Scientist: The target is the C-terminal part of a transcriptional regulatory protein from Actinomycetes: MSSPAGDFDEQPVILCVTASRSKRAQVARLMSGHGVVLMFPDLQAVRAVLFGDPTASATSGAGAVALGRLVLDQQRQQVSWAGRVLPLTRLERDVLAALASPPLRVWTYQQLYEQVWGADYLDDASAVRSTVKRLRAKLREANATVAVESARGVGYSLVDASSHGRY

The starting binder is a nanobody: QVQLQESGGGLVQPGGSLRLSCAASGSIISIYILGWYRQPPGKQREWVATIINDGETYYADSVKGRFAISRDNAKNTVYLQMNDLKPEDTAVYYCNAELGLRVSWGQGTQVTVSS

Computed backbone of the complex, before any changes:
């Protein structure tokens, strides 16, 4: 299980599980300053996000999603560039999978956090930014022509850097 | 663990409407990226519409203004309302659910738009 931020090891982690978004917001306000607060709509979401569901089904009939040379292999739970498997952590892979989901467009910090971490966003993008930083480094190391582009103060998008910068 | 089953396909005249449903079993769909894809005869599967867990929706240019994706989390169901149907919309329609690289697909439902 990947840590979303560097300080989590030294703070209590508080899990709040309730179907009510308003109650999750209320609990988050009450617990502010007492540790890292993660909010989930149900226990299935906790299991799926934090531990991975070992019974989660692979796509039938579809083994991979490709964006140019980037391949997201759903059966093997691997991401590759130009045939080479990228050494992504689970969170980096899940951020990339969200960004690669059609349509290619800007994902806000809140959208990414809630989609990838499965918890309510508490106006702290540090986990998203840290994960994107590591993902960017790995894409650069692989000489990938896809890149994660910042939309200042808003979020991130996946772009084809070769087509984006050729003029 | 998420199993998906589409329904609501059929034969319809141009200009007509259909509503597709995609029932999920197992996990709650609220944490998944949910979408509709279609495979026209003899062509590759193509993206149609997406709804993400905050409720934002996105559409392929070819269906904007005619199709509407929605979901009912209490029923674990995703819908695709298809209006002003055209012969080019003829395809097998698939729903999917994505959580990271974990992706589930339904078996598909045939939509045929023909006079």
């Amino acid at each position: 299980m990947s840590s979303p931020a560097g300080d989590f090891d030294e703070q209590p982690v508080i899990l709040c599980v309730t179907a009510s978004r308003s109650k999750r917001a209320q609990v988050a306000r009450l617990m502010s300053g007492h540790g890292v607060v993660l909010m989930f709509p149900d226990l299935q979401a906790v299991r799926a996000v934090l531990f991975g569901d070992p019974t989660a089904s692979a796509t039938s009939g579809a083994g991979a999603v490709a964006l140019g040379r980037l391949v997201l292999d759903q059966q093997r739970q691997q991401v590759s560039w130009a045939g080479r498997v990228l050494p992504l952590t689970r969170l980096e892979r899940d951020v990339l999978a969200a960004l690669a989901s059609p349509p290619l467009r800007v994902w806000t910090y809140q959208q990414l956090y809630e989609q990838v971490w499965g918890a309510d966003y508490l106006d702290d993008a540090s986990a998203v930014r840290s994960t994107v930083k590591r993902l960017r480094a790995k894409l650069r190391e692989a000489n990938a022509t896809v890149a994660v582009e910042s939309a200042r103060g808003v979020g991130y998008s996946l772009v084809d850097a070769s087509s984006h910068g050729r003029y | 663990q998420v199993q998906l089953q589409e329904s609501g396909g059929g034969l319809v005249q141009p200009g007509g409407s259909l509503r597709l449903s995609c029932a999920a079993s197992g996990s709650i769909i609220s944490i998944y990226i949910l979408g509709w894809y279609r495979q026209p005869p003899g062509k590759q599967r193509e993206w149609v519409a997406t709804i993400i867990n905050d409720g934002e929706t996105y559409y392929a240019d070819s269906v904007k203004g005619r199709f509407a994706i929605s979901r009912d989390n209490a029923k674990n169901t995703v819908y695709l309302q298809m209006n002003d149907l055209k012969p080019e919309d003829t395809a097998v329609y698939y729903c999917n659910a994505e959580l990271g690289l974990r992706v589930s697909w339904g078996q598909g439902t045939q939509v045929t738009v023909s006079s």

Where do they meet?

Colleague: Everything here, structures and outcomes alike, is predicted rather than measured. Numbering runs sequentially along each chain, not by an antibody scheme. The binder's CDR1 and CDR2 loops cover target Trp107 and the helix bearing Gln111, Glu114 and Gln115. Framework Tyr37 and Trp47 rest on a target loop at Pro102. In CDR3, Leu101 sits among target Leu72, Gln77, Gln78 and Arg93.

Scientist: What does the first step, I33R in CDR1, do?

Colleague: It ranks far lower, so the starting design remains the incumbent. Binder Ile33 lies against target Ala98, Trp107 and Gln115, whereas the arginine variant has no reliable pose. In this background, a long, charged side chain may fit that partly nonpolar patch poorly.

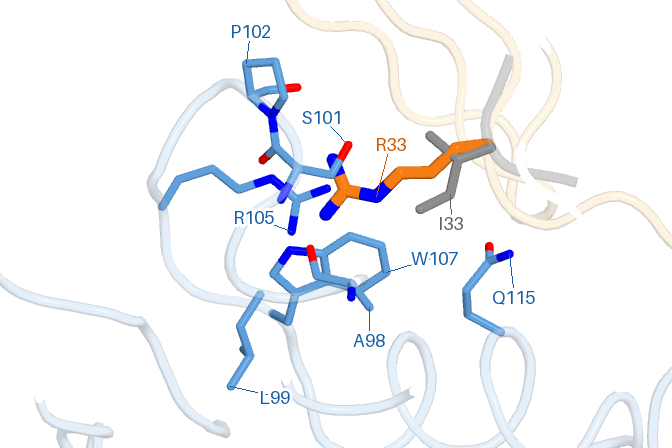
I33R near target Ala98, Trp107 and Gln115, with the old side chain gray, the new one orange and target residues blue. Each close-up shows one of several predicted models, with close polar atoms joined by dashes; the description keeps to bonds found in a majority of the models.

Scientist: And E98Q, in CDR3?

Colleague: That ranks higher and becomes the incumbent. Binder Glu98 only grazes target Ser101, while Gln98, in a shifted pose, hydrogen-bonds to the backbone of target Ala97. An amide can donate a hydrogen bond to a backbone carbonyl and a carboxylate cannot, which plausibly explains the gain.

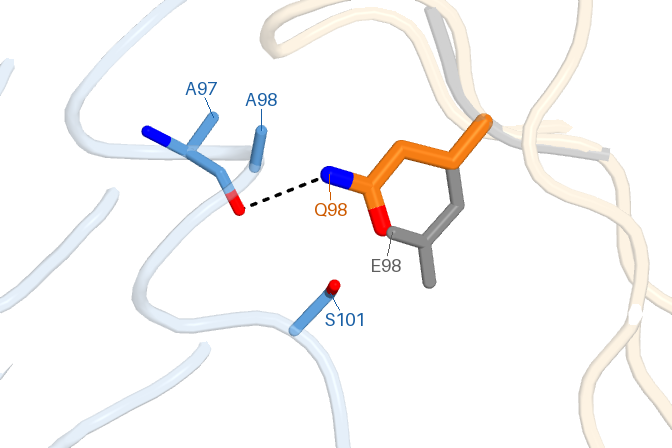
E98Q beside target Ala97, Ala98 and Ser101.

Scientist: With Gln98 carried forward, what about I52V in CDR2?

Colleague: The calculation strongly disfavors it. Binder Ile52 touches target Trp107 and Gln111, but valine, one carbon smaller, reaches only Trp107. The pose shifts, and binder Asn53 loses its hydrogen bond to the target Glu114 backbone. New contacts elsewhere apparently fail to compensate.

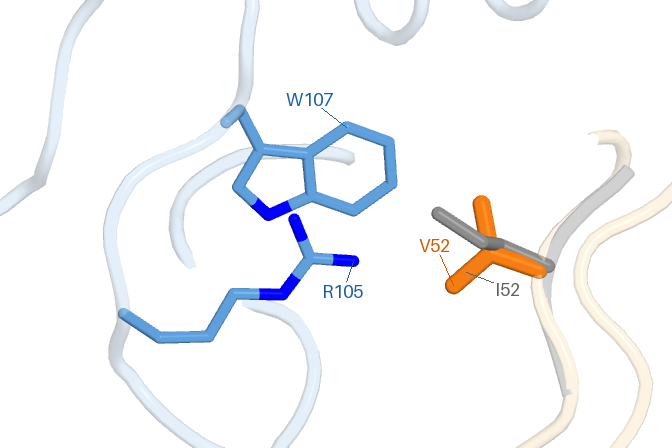
I52V beside target Arg105 and Trp107.

Scientist: How does I33R/N53S/Q98F/L101F fare?

Colleague: It ranks far lower, and the binder sits differently. Its Phe98 gives up the bond to target Ala97 and occupies the patch Ile33 covered, while its Arg33 touches target Trp107 and bonds to the Pro103 backbone. Binder Ser53 has no lasting contact, although Phe101 still fills the leucine's site. No single substitution can be blamed.

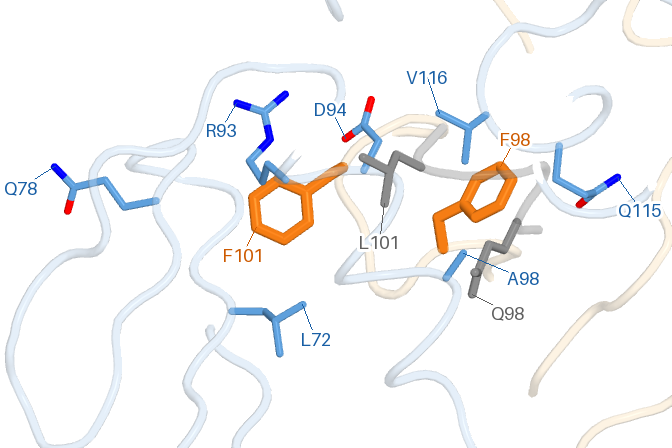
L101F and Q98F with target Leu72, Arg93, Ala98 and Gln115.

Scientist: What about T50W/N53H/E56N/Q98V?

Colleague: By the model, it is much less likely to bind, and no dependable pose emerges. Binder Thr50, Asn53 and Gln98 hydrogen-bond to the target backbone at Pro102, Glu114 and Ala97, respectively, while Glu56 is peripheral. Replacing those bonding side chains together may be the cost.

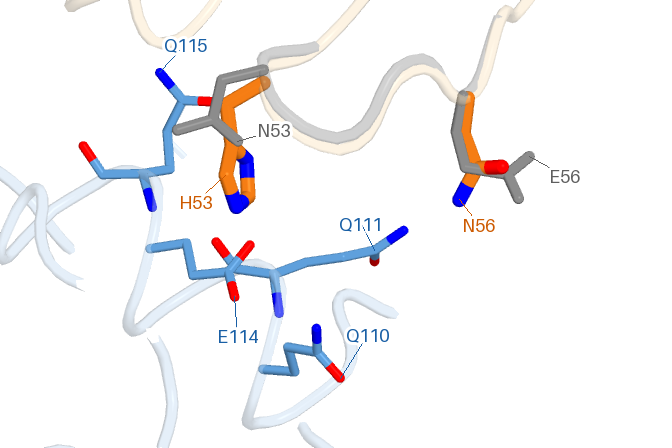
N53H and E56N near target Gln111, Glu114 and Gln115.

Scientist: And D54E/G55D/Y58D/V103L?

Colleague: It is predicted to be very damaging. In the incumbent, Asp54 bonds to target Gln111, Tyr58 lies on target Pro103 and Arg105, and Val103 touches target Gln74. The variant cannot be placed with confidence, so crowded negative charge in CDR2 and the missing ring are only possible causes.

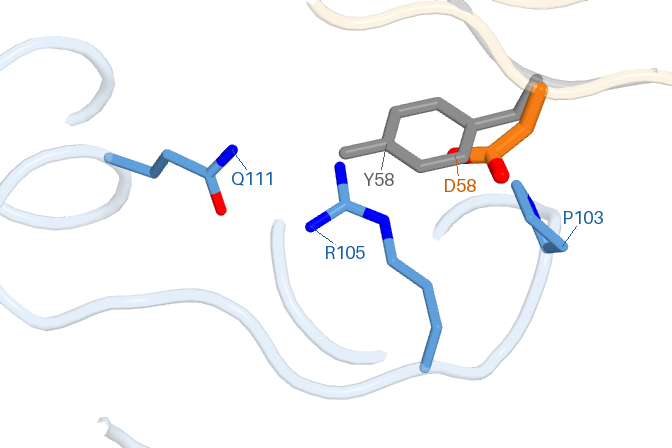
Y58D near target Pro103, Arg105 and Gln111.

Scientist: What does N53S do alone?

Colleague: It is predicted to be tolerated, ranking about level, and the incumbent keeps Asn53. Serine loses the bond to the target Glu114 backbone but hydrogen-bonds to target Gln115, and binder Ile31 gains contact with target Ala45. The exchange looks roughly even.

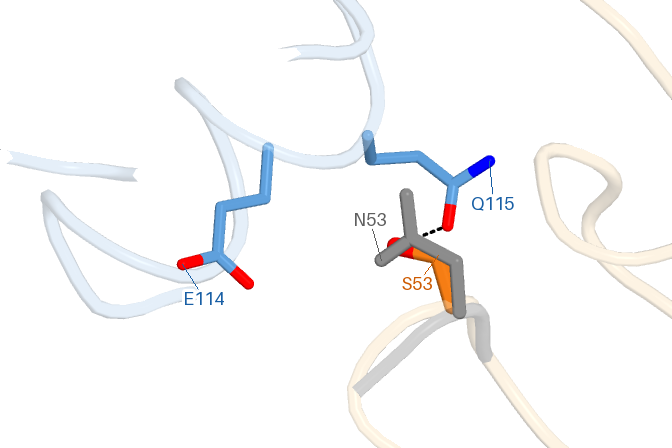
N53S beside target Glu114 and Gln115.

Scientist: How about I31E/I33R/T50N/I52M, across CDR1 and CDR2?

Colleague: That ranks far lower, with no trustworthy pose. It replaces both binder isoleucines that lie against target Trp107, plus Thr50, which bonds to target Pro102, and Ile31, whose backbone bonds to target Gln115. I33R may be enough to explain it, given its effect alone.

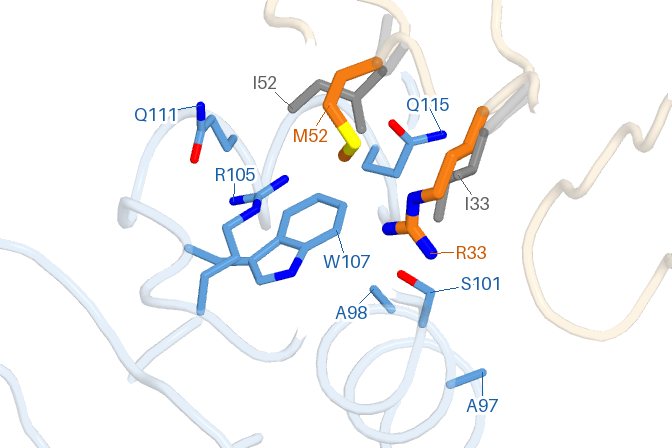
I33R and I52M near target Ala98, Trp107, Gln111 and Gln115.

Scientist: And Y58D by itself?

Colleague: The calculation disfavors it. Binder Asp58 still touches target Pro103 and Arg105 and adds a salt bridge to that arginine, as does binder Glu56. Exposed charge pairs compete with water, so they may be worth less than tyrosine's broad ring against these residues.

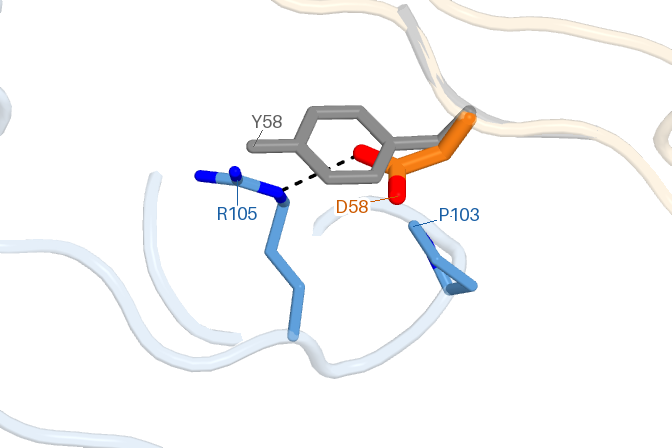
Y58D beside target Pro103 and Arg105.

Scientist: What comes of Y32N/N53V/G100Y/L101T?

Colleague: The model makes it much less likely to bind and offers no firm pose. Binder Tyr32 and Gly100 only brush the target, but Asn53 bonds to it and Leu101 is well surrounded. Threonine may underfill the leucine's site, or tyrosine may not fit where glycine does.

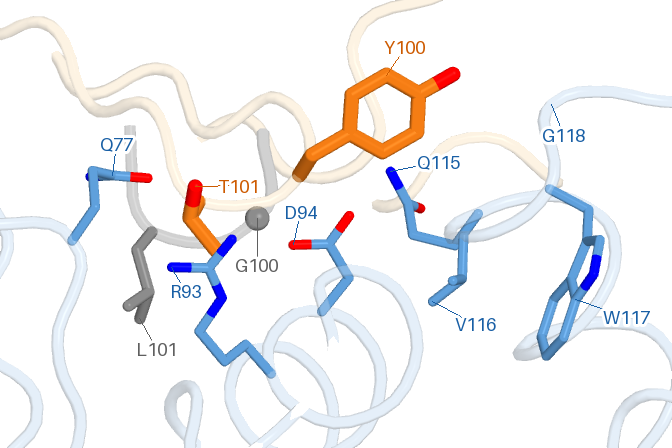
L101T and G100Y near target Gln77, Arg93, Asp94 and Gln115.

Scientist: And I31Q/D54W/Y58E/L101N?

Colleague: It is strongly disfavored, and its placement is uncertain. The binder gives up the aspartate that bonds to target Gln111, the ring on target Pro103 and the leucine against target Leu72. Polar asparagine probably replaces that leucine poorly, though this step does not isolate it.

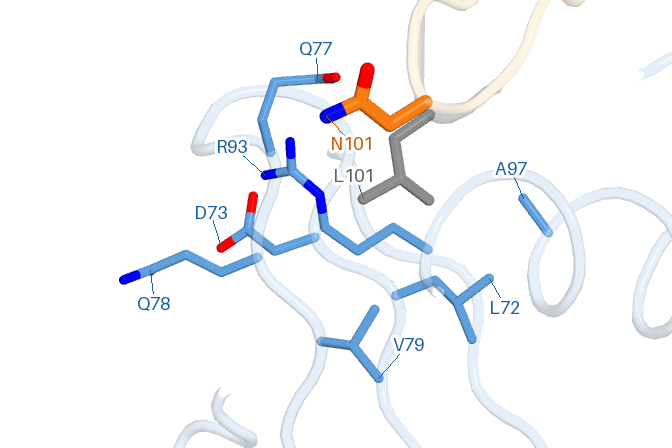
L101N among target Leu72, Gln77, Val79 and Arg93.

Scientist: What happens with Y58I?

Colleague: It ranks lower. Isoleucine keeps contact with target Pro103 and Arg105, and binder Glu56 gains bonds to target Arg105 and Gln111, so the contacts alone do not explain the drop. With both aspartate and isoleucine falling short, tyrosine's flat shape or reach seems to matter.

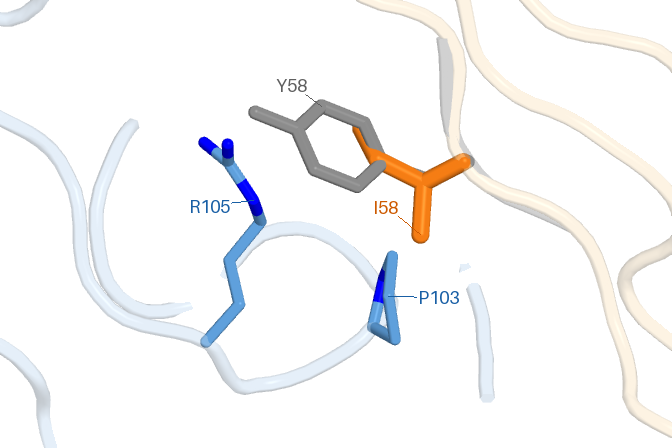
Y58I beside target Pro103 and Arg105.

Scientist: How does I52Y/D54N/L101V/R102N compare?

Colleague: It ranks far below the incumbent. Binder Tyr52 keeps target Trp107 but trades Gln111 for Arg105, and binder Asn54 lacks the aspartate's bond to Gln111. The shorter Val101 loses target Gln78 and Val79 and the backbone bond to Gln77. Binder Asn102 bonds to Gln77 instead, apparently too little to offset changes in both loops.

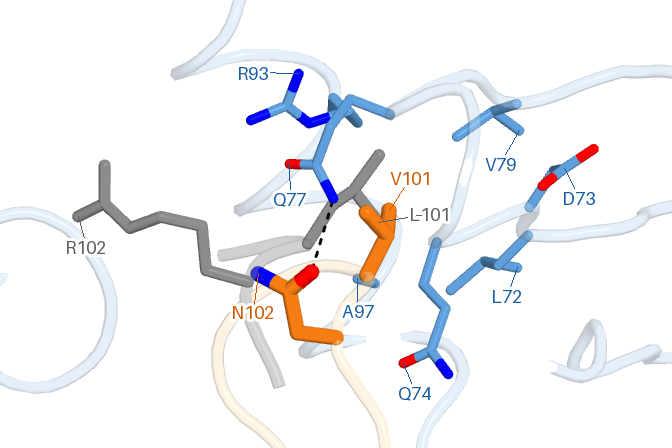
L101V and R102N with target Leu72, Gln74, Gln77 and Arg93.

Scientist: And Y32M/D54Y/L101I/R102Y?

Colleague: This set is predicted to be damaging. Binder Met32 stays marginal, and Tyr54 leans on target Glu114 in place of the bond to Gln111. Binder Ile101 remains well surrounded but loses the backbone bond to target Gln77, while Tyr102 gains contacts with target Gln74 and Gln77. The lost bonds may outweigh the gains.

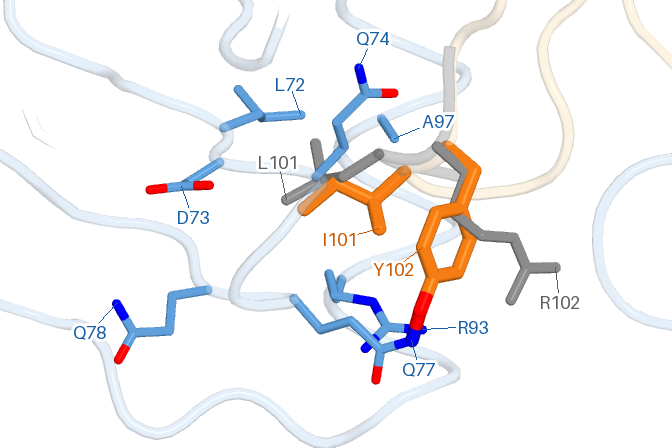
L101I and R102Y with target Leu72, Gln74, Gln77 and Arg93.

Scientist: What about I33R/I52L/N53V/L99R?

Colleague: It is predicted to be advantageous and becomes the incumbent. In a shifted pose, binder Arg33 lies along target Ser101, Trp107 and Gln115, hydrogen-bonding to Gln115 and the Pro102 backbone. Binder Leu52 keeps both target Trp107 and Gln111, Val53 trades hydrogen bonds for packing on target Glu114, and Arg99 reaches target Val49, where Leu99 had no stable contact. Binder Gln98 switches its bond to target Ser101, while Ile31 and Thr50 lose theirs.

Since I33R ranks far lower alone, its companions, or the shift they allow, may let arginine satisfy its polar tip. The credit belongs to the set.

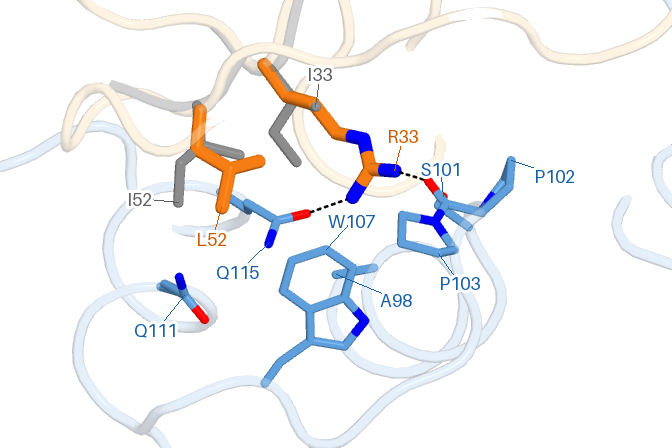
I33R and I52L with target Ser101, Pro102, Trp107, Gln111 and Gln115.

Scientist: From that design, what does R99F do in CDR3?

Colleague: By the model, the variant is less likely to bind, so Arg99 stays. Phenylalanine keeps target Val49 and adds Gly118, but the pose moves. Binder Val53 leaves target Glu114, and binder Gly100 loses a backbone-to-backbone bond with target Gln115. Local packing seems to come at the expense of the wider fit.

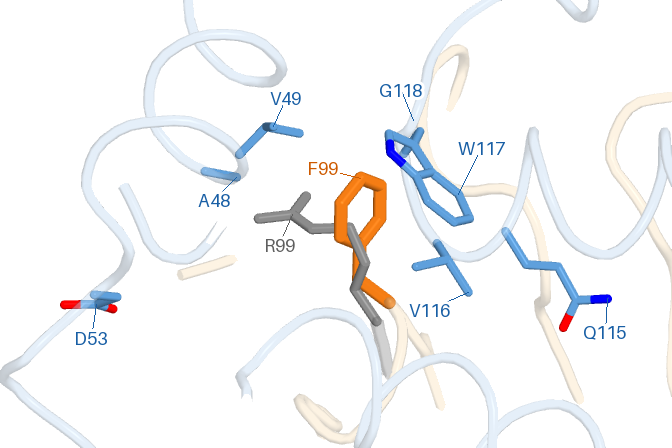
R99F near target Val49, Gln115 and Gly118.

Scientist: And S27P/L52P/D54P/L101D?

Colleague: It ranks far lower, with no credible pose. Binder Ser27 has no lasting contact and Asp54 sits near a like charge, but Leu52 and Leu101 both pack against the target. Prolines may distort CDR2, and aspartate would put a charge beside target Leu72 and Ala97.

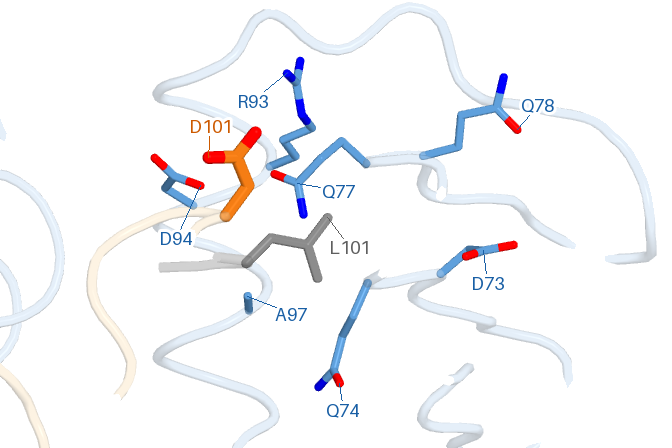
L101D among target Gln77, Arg93, Asp94 and Ala97.

Scientist: What about Y32M alone, in CDR1?

Colleague: The ranking is essentially unchanged, and the incumbent keeps Tyr32. Neither side chain holds a steady contact with the target, which probably explains the indifference.

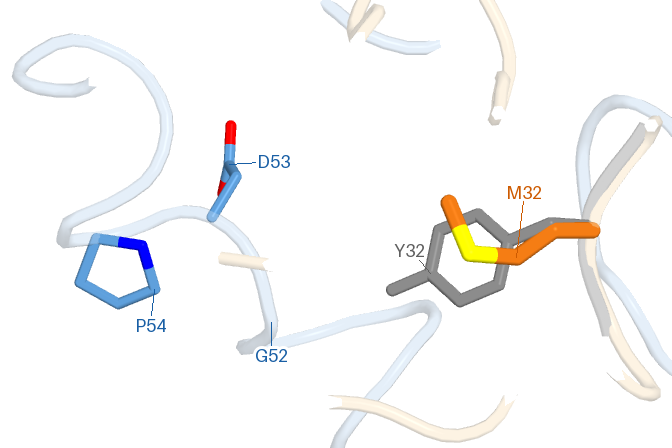
Y32M with target Gly52, Asp53 and Pro54.

Scientist: Which design ranks highest overall?

Colleague: The one carrying I33R/I52L/N53V/E98Q/L99R: QVQLQESGGGLVQPGGSLRLSCAASGSIISIYRLGWYRQPPGKQREWVATILVDGETYYADSVKGRFAISRDNAKNTVYLQMNDLKPEDTAVYYCNAQRGLRVSWGQGTQVTVSS

It ranks far higher than the start, and its predicted interface is moderately confident.

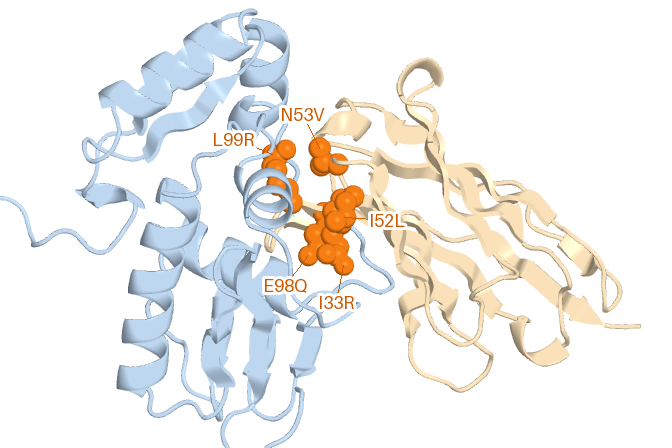
The final complex, with the target pale blue, the binder pale orange and side chains that differ from the start as orange spheres.

Scientist: So what does this target want from a binder?

Colleague: The predictions favor covering target Trp107 and the nearby prolines. That means isoleucine or leucine at binder position 52, long enough to reach target Gln111, and tyrosine at 58, alongside framework Tyr37 and Trp47, which no step varies. Position 33 takes isoleucine, or arginine in the company of Leu52, Val53 and Arg99.

In CDR3, they favor glutamine over glutamate at 98 and arginine over phenylalanine at 99. They also favor keeping Gly100, whose backbone bonds to target Gln115, and Leu101, nestled between target Leu72 and Arg93, although both change only in combinations. Binder positions 32 and 53 appear more forgiving.

The predictions argue against shortening residue 52, trading the ring at 58 for a salt bridge and introducing Arg33 alone. Less certainly, they disfavor prolines in CDR2 and small or polar side chains at 101.